Student: The target is a DUF6129 domain-containing protein from Pseudomonadota: MIAEDTLAKVVAQVDSVGLGEATITALRQAWPGVHFTYCSEDEVPARLKPVADGRDFGVYLVSGAEHCVAFTDHLEAATGLVLAARSEED

The starting minibinder is: SFPYVFKGPLARIINKVKKKPSEETYKEAVDDLVEAFREYLKEEGIDISDEEEYQEALNGFKILAKYIMDNYGFSEENKRKVFEELEKVQ

The predicted pose of the binder on its target:
């Protein structure tokens, strides 16, 4: 349910203006049908891999269906994005 | 299979706060989120004495809980309470 083009546009926008609460608000306004949250990538379990990378963040997918909330690696199942900030020491 | 799947409990919490977004409903949802983690640990057979296995489960659940709370109207106070209570689950 999230298009590859949408994912690419989200990455480009976050690359342009940086990751933060103001950016999340703008993303929600641009794509109101997509859920967004942001965190530190240090909080992401090591077994999960990002589906896309920005300059200083990774993108992870979440499916929030009627009876299941889960991480997914399939855009067609995804209802939202987790944008995970990377530390500069990476 | 893909880790960090929460069946039923998280979807019911979402539906509850959507139907009646009141302070009482959100306080119930805080308790429901913490109980959902306890149920997840049991259903997945997570060995809570294995610190690495437990911490991976906790980290994944925290992100999914944050995703829900960020997108379904939880106050910052209630978010902090969820994270505080999750740290007490053993």
């Amino acid at each position: 349910m999230i298009a590859e083009d949408t994912l690419a546009k989200v990455v480009a926008q976050v690359d342009s203006v940086g990751l933060g609460e103001a950016t999340i608000t703008a993303l929600r306004q641009a794509w109101p049908g997509v859920h967004f949250t942001y965190c530190s990538e240090d909080e992401v379990p090591a077994r999960l891999k990002p589906v896309a990378d920005g300059r200083d963040f990774g993108v992870y997918l979440v499916s929030g269906a009627e009876h299941c909330v889960a991480f997914t690696d399939h855009l067609e199942a995804a209802t939202g994005l987790v944008l995970a900030a990377r530390s500069e020491e990476d | 299979s893909f880790p960090y799947v929460f069946k039923g409990p998280l979807a019911r919490i979402i539906n509850k706060v959507k139907k009646k977004p009141s302070e009482e409903t959100y306080k119930e949802a805080v308790d429901d989120l913490v109980e959902a983690f306890r149920e997840y640990l049991k259903e997945e057979g997570i060995d809570i004495s294995d610190e690495e296995e437990y911490q991976e489960a906790l980290n994944g659940f925290k992100i999914l809980a944050k995703y829900i709370m960020d997108n379904y109207g939880f106050s910052e106070e209630n978010k902090r309470k969820v994270f505080e209570e999750l740290e007490k689950v053993q």

Tutor: All the structures and binding effects here are computational predictions, not measurements.

Student: What does I63->Y + Y67->R do to the binder?

Tutor: This mutant is predicted to bind far worse, and has no reliable pose. In the third helix, I63 packs against target V44, F71 and V82, while Y67 hydrogen-bonds to target H35 and T79. Extra bulk and a buried charge could each disrupt that fit.

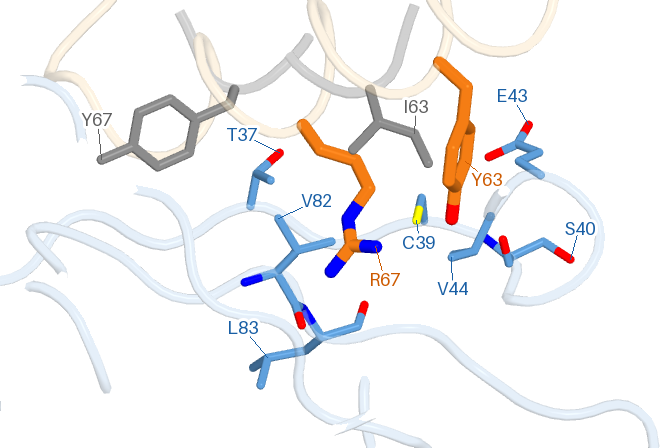
I63->Y + Y67->R overlaid on the starting pose near target T37, V44 and V82, with old side chains gray, new ones orange and target residues blue. These views use one predicted model apiece and draw its polar contacts as dashes; the text follows the consensus of the predictions, so the two can differ.

Student: And K7->M + L64->M + N71->H?

Tutor: It is predicted to impair binding severely. M64 keeps leucine's partners, but H71 trades a hydrogen bond to the target's F36 backbone for one to H35. Position 7 stays peripheral, and binder L10 leaves target V69. No single cause stands out.

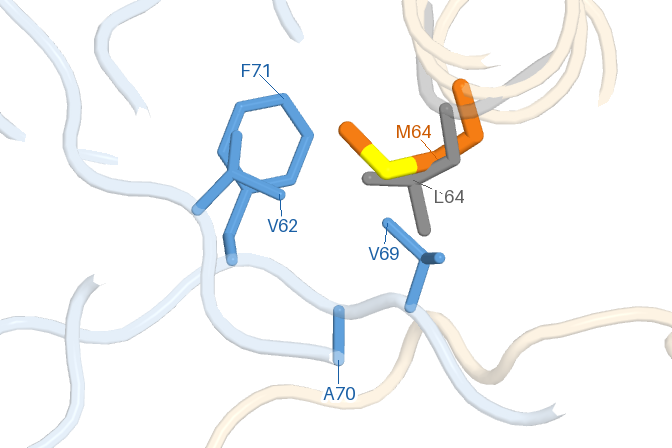
L64->M beside target V62, V69, A70 and F71.

Student: What about F2->N + F6->A + E39->Q?

Tutor: Predicted binding is essentially unchanged. N2 gives up much of phenylalanine's packing but hydrogen-bonds to the target's F71 backbone. A6 keeps the backbone bond to target V69, which needs no aromatic ring. Position 39 lies outside the interface.

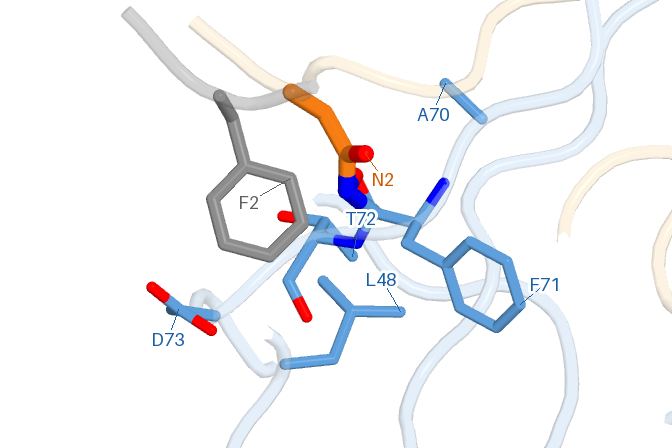
F2->N near target L48, F71, T72 and D73.

Student: How does V5->M + L64->I + Y67->Q fare?

Tutor: It is predicted to bind worse. M5 reaches target C68, but I64 loses target A70. Q67 hydrogen-bonds to target T37 while giving up tyrosine's contacts with V62, T79 and G80. Thinner packing along the helix may be the cost.

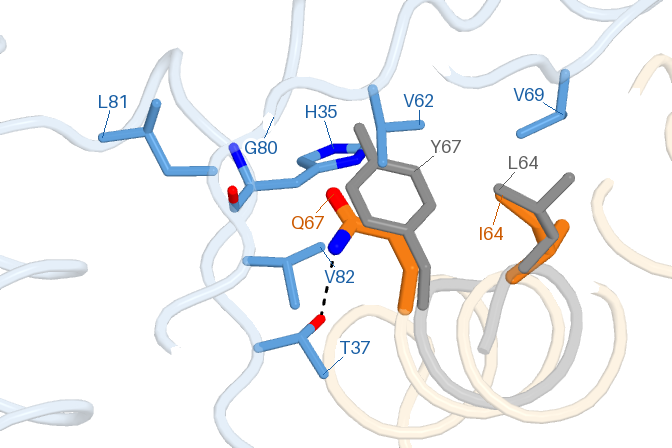
L64->I + Y67->Q near target H35, T37, V62 and V69.

Student: What happens with F6->N + A11->N + D70->K?

Tutor: These are predicted to diminish binding sharply, leaving no dependable pose. A11 normally rests against target E66 and H67, and D70 hydrogen-bonds to target T37. Crowding at 11 or charge reversal at 70 could be responsible.

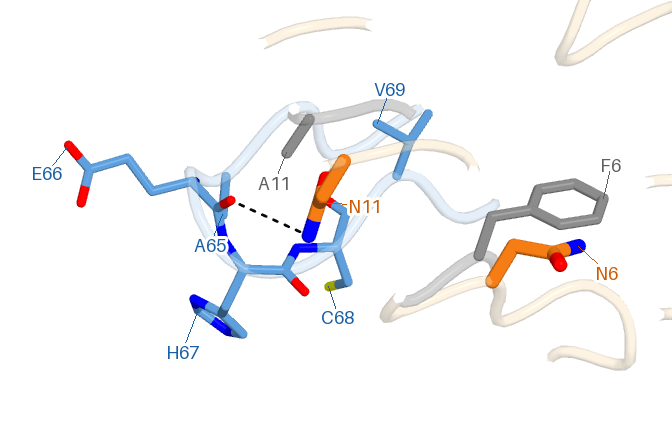
F6->N + A11->N near target E66, H67, C68 and V69.

Student: And N59->H + L64->S?

Tutor: The mutant is predicted to bind much worse, with its placement uncertain. N59 only grazes the target, whereas L64 nestles against target V62, V69, A70 and F71. A small, polar serine would probably leave that greasy patch unfilled.

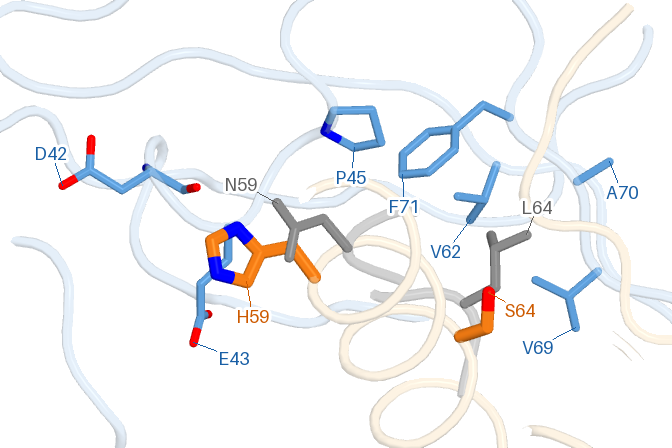
N59->H + L64->S near target E43, P45, V62 and F71.

Student: What does F2->I + Y67->E do?

Tutor: It is predicted to impair binding greatly, and no convincing complex forms. Losing F2 was tolerated earlier, so suspicion falls on E67, which puts a charge where a ring covered target V62 and G80.

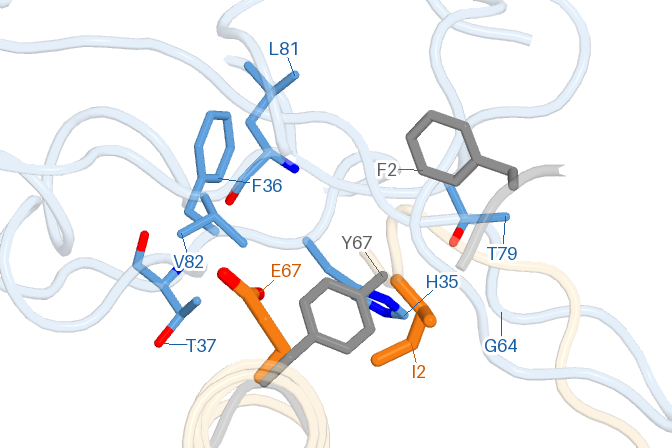
F2->I + Y67->E overlaid on the starting pose, with target H35, T37 and T79.

Student: How about I63->S + L64->N + N71->K?

Tutor: Predicted binding is far worse, again without a trustworthy pose. Both hydrophobic residues facing target F71 turn polar, and the asparagine that bonds to the target's F36 backbone goes too. Any of these could matter.

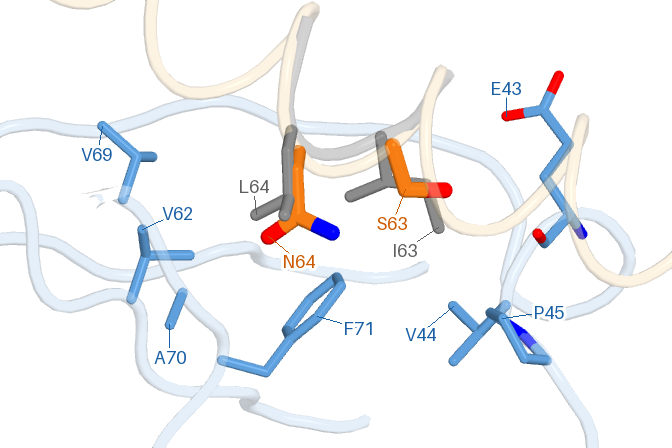
I63->S + L64->N overlaid on the starting pose near target V44, V62, V69 and F71.

Student: And F6->S + E56->F?

Tutor: It is predicted to bind about as well as the starting design. F56 spreads over target P45, R47 and L48, but binder Y4 leaves P45, L48 and F71, so gain and loss may cancel. The backbone bond to target V69 passes from position 6 to V5.

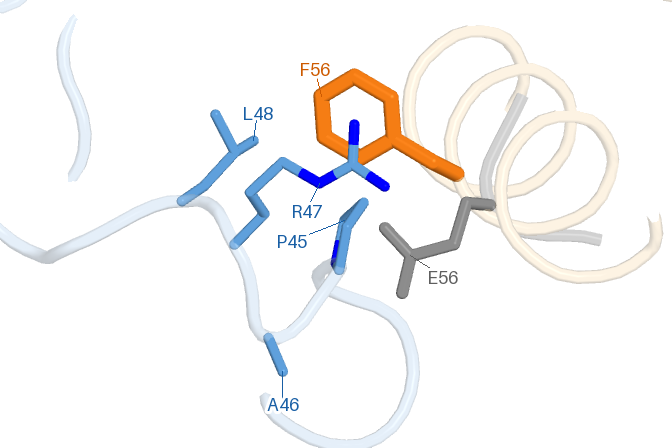
E56->F beside target P45, R47 and L48.

Student: What comes of F6->A + K7->N + G8->P?

Tutor: This mutant is predicted to bind better and becomes the working design. A6 and A11 now pack against target C68, although the backbone bonds from positions 6 and 8 to target V69 and H67 go. Proline may stiffen the start of the first helix, but its share cannot be separated.

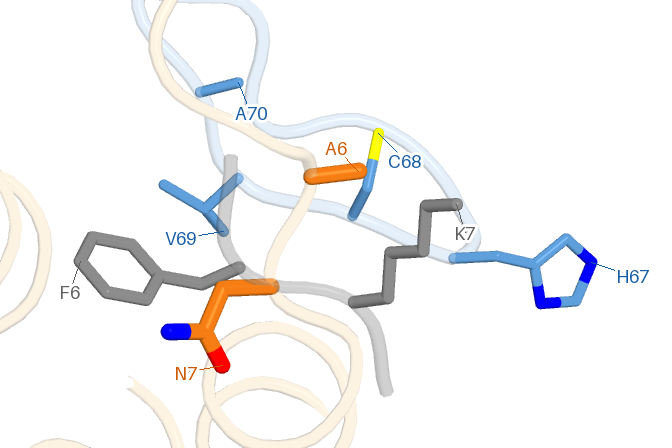
F6->A + K7->N near target H67, C68, V69 and A70.

Student: On that design, what does P8->D + I68->S + D70->M do?

Tutor: It is predicted to diminish binding heavily. M70 loses aspartate's hydrogen bond and packing with target T37. Positions 8 and 68 only brush the target, but changing them may unsettle the binder, since Y4 and L10 also lose packing.

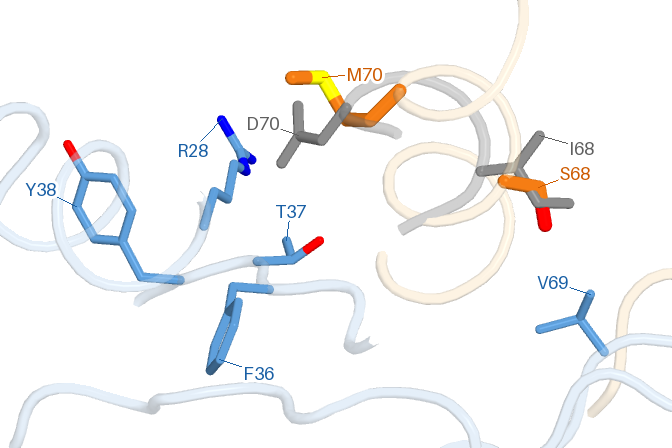
I68->S + D70->M near target R28, T37 and V69.

Student: And A11->W alone?

Tutor: It is predicted to bind worse. Alanine touches target H67 and C68, while tryptophan keeps only H67. The large ring probably cannot sit as close to this stretch.

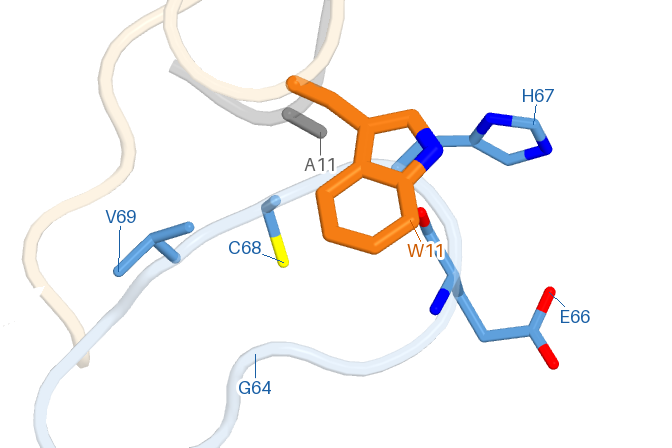
A11->W beside target E66, H67 and C68.

Student: What about Y4->F?

Tutor: Predicted binding holds steady. The loop's ring still lies against target L48 and F71, though no longer P45, so the hydroxyl seems dispensable.

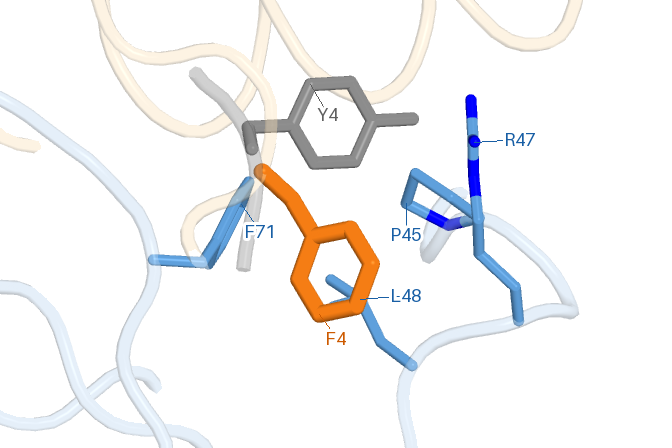
Y4->F near target P45, L48 and F71.

Student: How does P3->V + I63->T fare?

Tutor: The pair is predicted to impair binding. V3 gains contact with target L48 and D73. T63 hydrogen-bonds to the target's E43 backbone but stops packing against C39 and V44, likely a poor trade in a hydrophobic site.

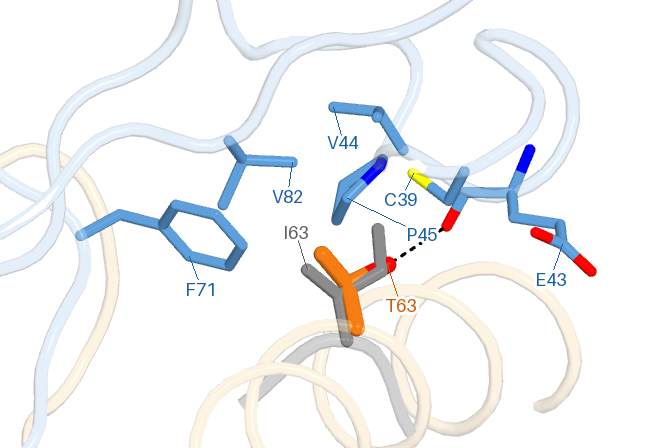
I63->T among target C39, E43, V44, F71 and V82.

Student: And N59->K?

Tutor: It is predicted to boost binding, and joins the working design. Asparagine packs only against target E43. Lysine also lies along V44 and P45 and hydrogen-bonds to the D42 backbone, so its length and charge appear to suit this acidic edge. Nearby, binder E56 gains a bond to the target's R47 backbone.

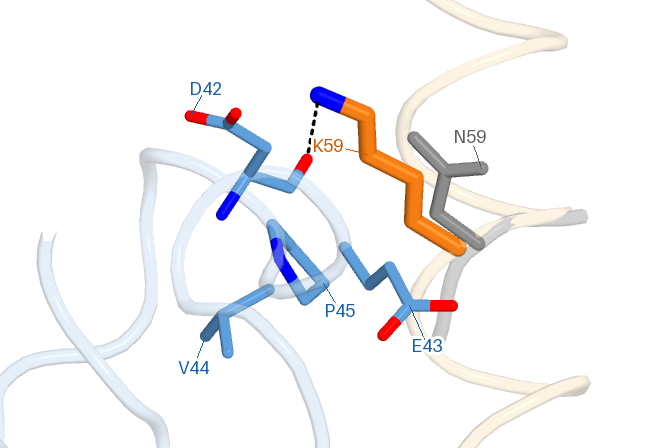
N59->K beside target D42, E43, V44 and P45.

Student: What does F2->N + P3->I + I63->L do?

Tutor: The mutant is predicted to bind worse. L63 keeps isoleucine's partners, but N2 and I3 lose their packing around target L48, and N7 loses its backbone bond to target V69. A looser N-terminal loop may be the cause.

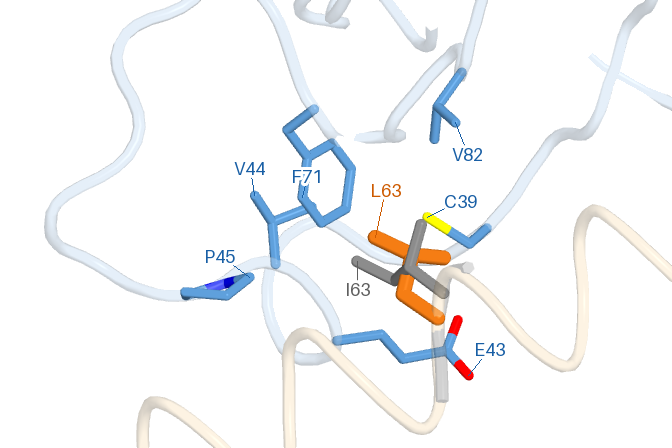
I63->L among target C39, V44, F71 and V82.

Student: And K59->V?

Tutor: That is predicted to diminish binding greatly. Valine still touches target E43, V44 and P45, but cannot hydrogen-bond to D42, and binder E56 slips off target P45 and A46. Asparagine also lacked that bond, so valine's poor fit in helices may add to the loss.

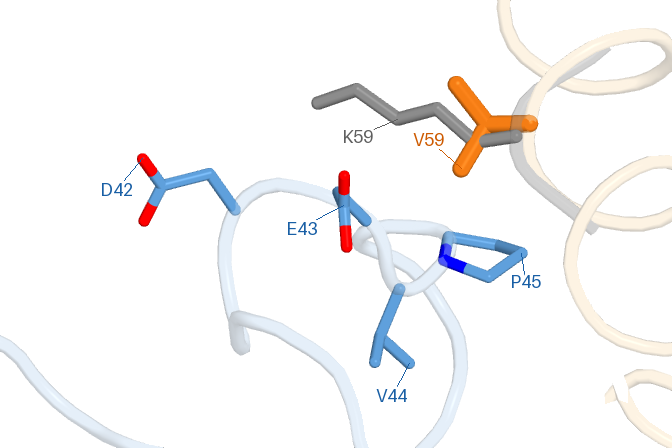
K59->V beside target D42, E43, V44 and P45.

Student: What happens with P8->V + E56->T + K66->D?

Tutor: It is predicted to bind far worse, and the binder shifts. V8 remains peripheral, T56 loses the bonds to the target's A46 and R47 backbone, and D66 loses the bond to its Y38 backbone. The shorter side chains probably cannot reach.

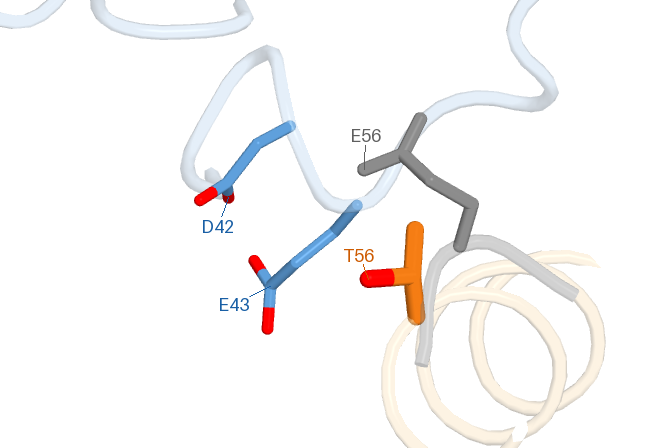
E56->T near target D42 and E43, with the earlier binder overlaid on the mutant's pose.

Student: And P3->V + V5->F?

Tutor: Together they are predicted to improve binding, and both are kept. V5 hardly met the target, but F5 packs against its P45, R47, L48 and F71, partly taking over from P3. Binder F2 and Y4 gain backbone bonds to target D73 and F71. The ring plausibly anchors the loop, though V3 may help it rearrange.

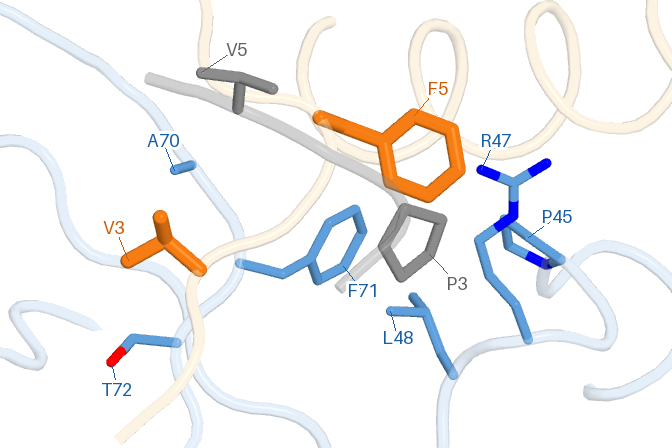
P3->V + V5->F near target P45, R47, L48 and F71, with the earlier binder overlaid on the mutant's pose.

Student: Which design comes out best?

Tutor: That one, carrying P3->V + V5->F + F6->A + K7->N + G8->P + N59->K. It is predicted to bind far better than the start, with a confidently modelled interface.

Its sequence is: SFVYFANPPLARIINKVKKKPSEETYKEAVDDLVEAFREYLKEEGIDISDEEEYQEALKGFKILAKYIMDNYGFSEENKRKVFEELEKVQ

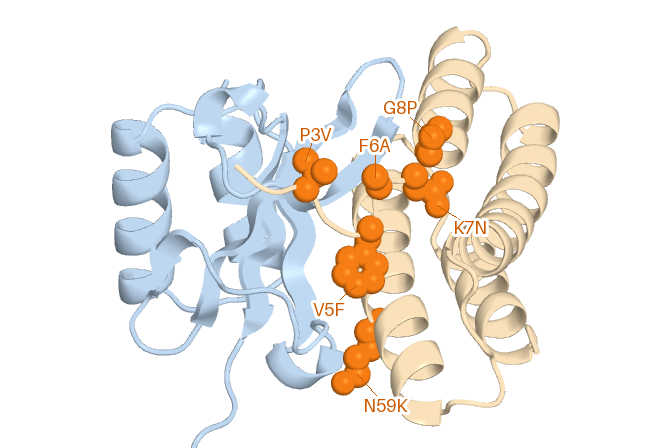
The final complex, with the target pale blue, the binder pale orange and substituted side chains as orange spheres.

Student: So what does this target want from a binder?

Tutor: The predictions favor a hydrophobic helix face, with I63 and L64 against target V44, V62, V69, F71 and V82, and Y67 adding both packing and hydrogen bonding near target H35 and T79. Around it they favor polar side chains that reach the target: E56 to R47, K59 to D42, K66 and D70 to T37, and N71 to F36.

At the N-terminus, they favor an aromatic at 5 over target P45, L48 and F71, backbone pairing with target V69, F71 and D73, and a small residue at 11.

They disfavor bulk at 11, valine at 59, polar residues at 63 or 64, and replacing Y67 or D70. The advice for 11 and 59 is firmest, because those substitutions appear alone, while most of the rest is inferred from combinations.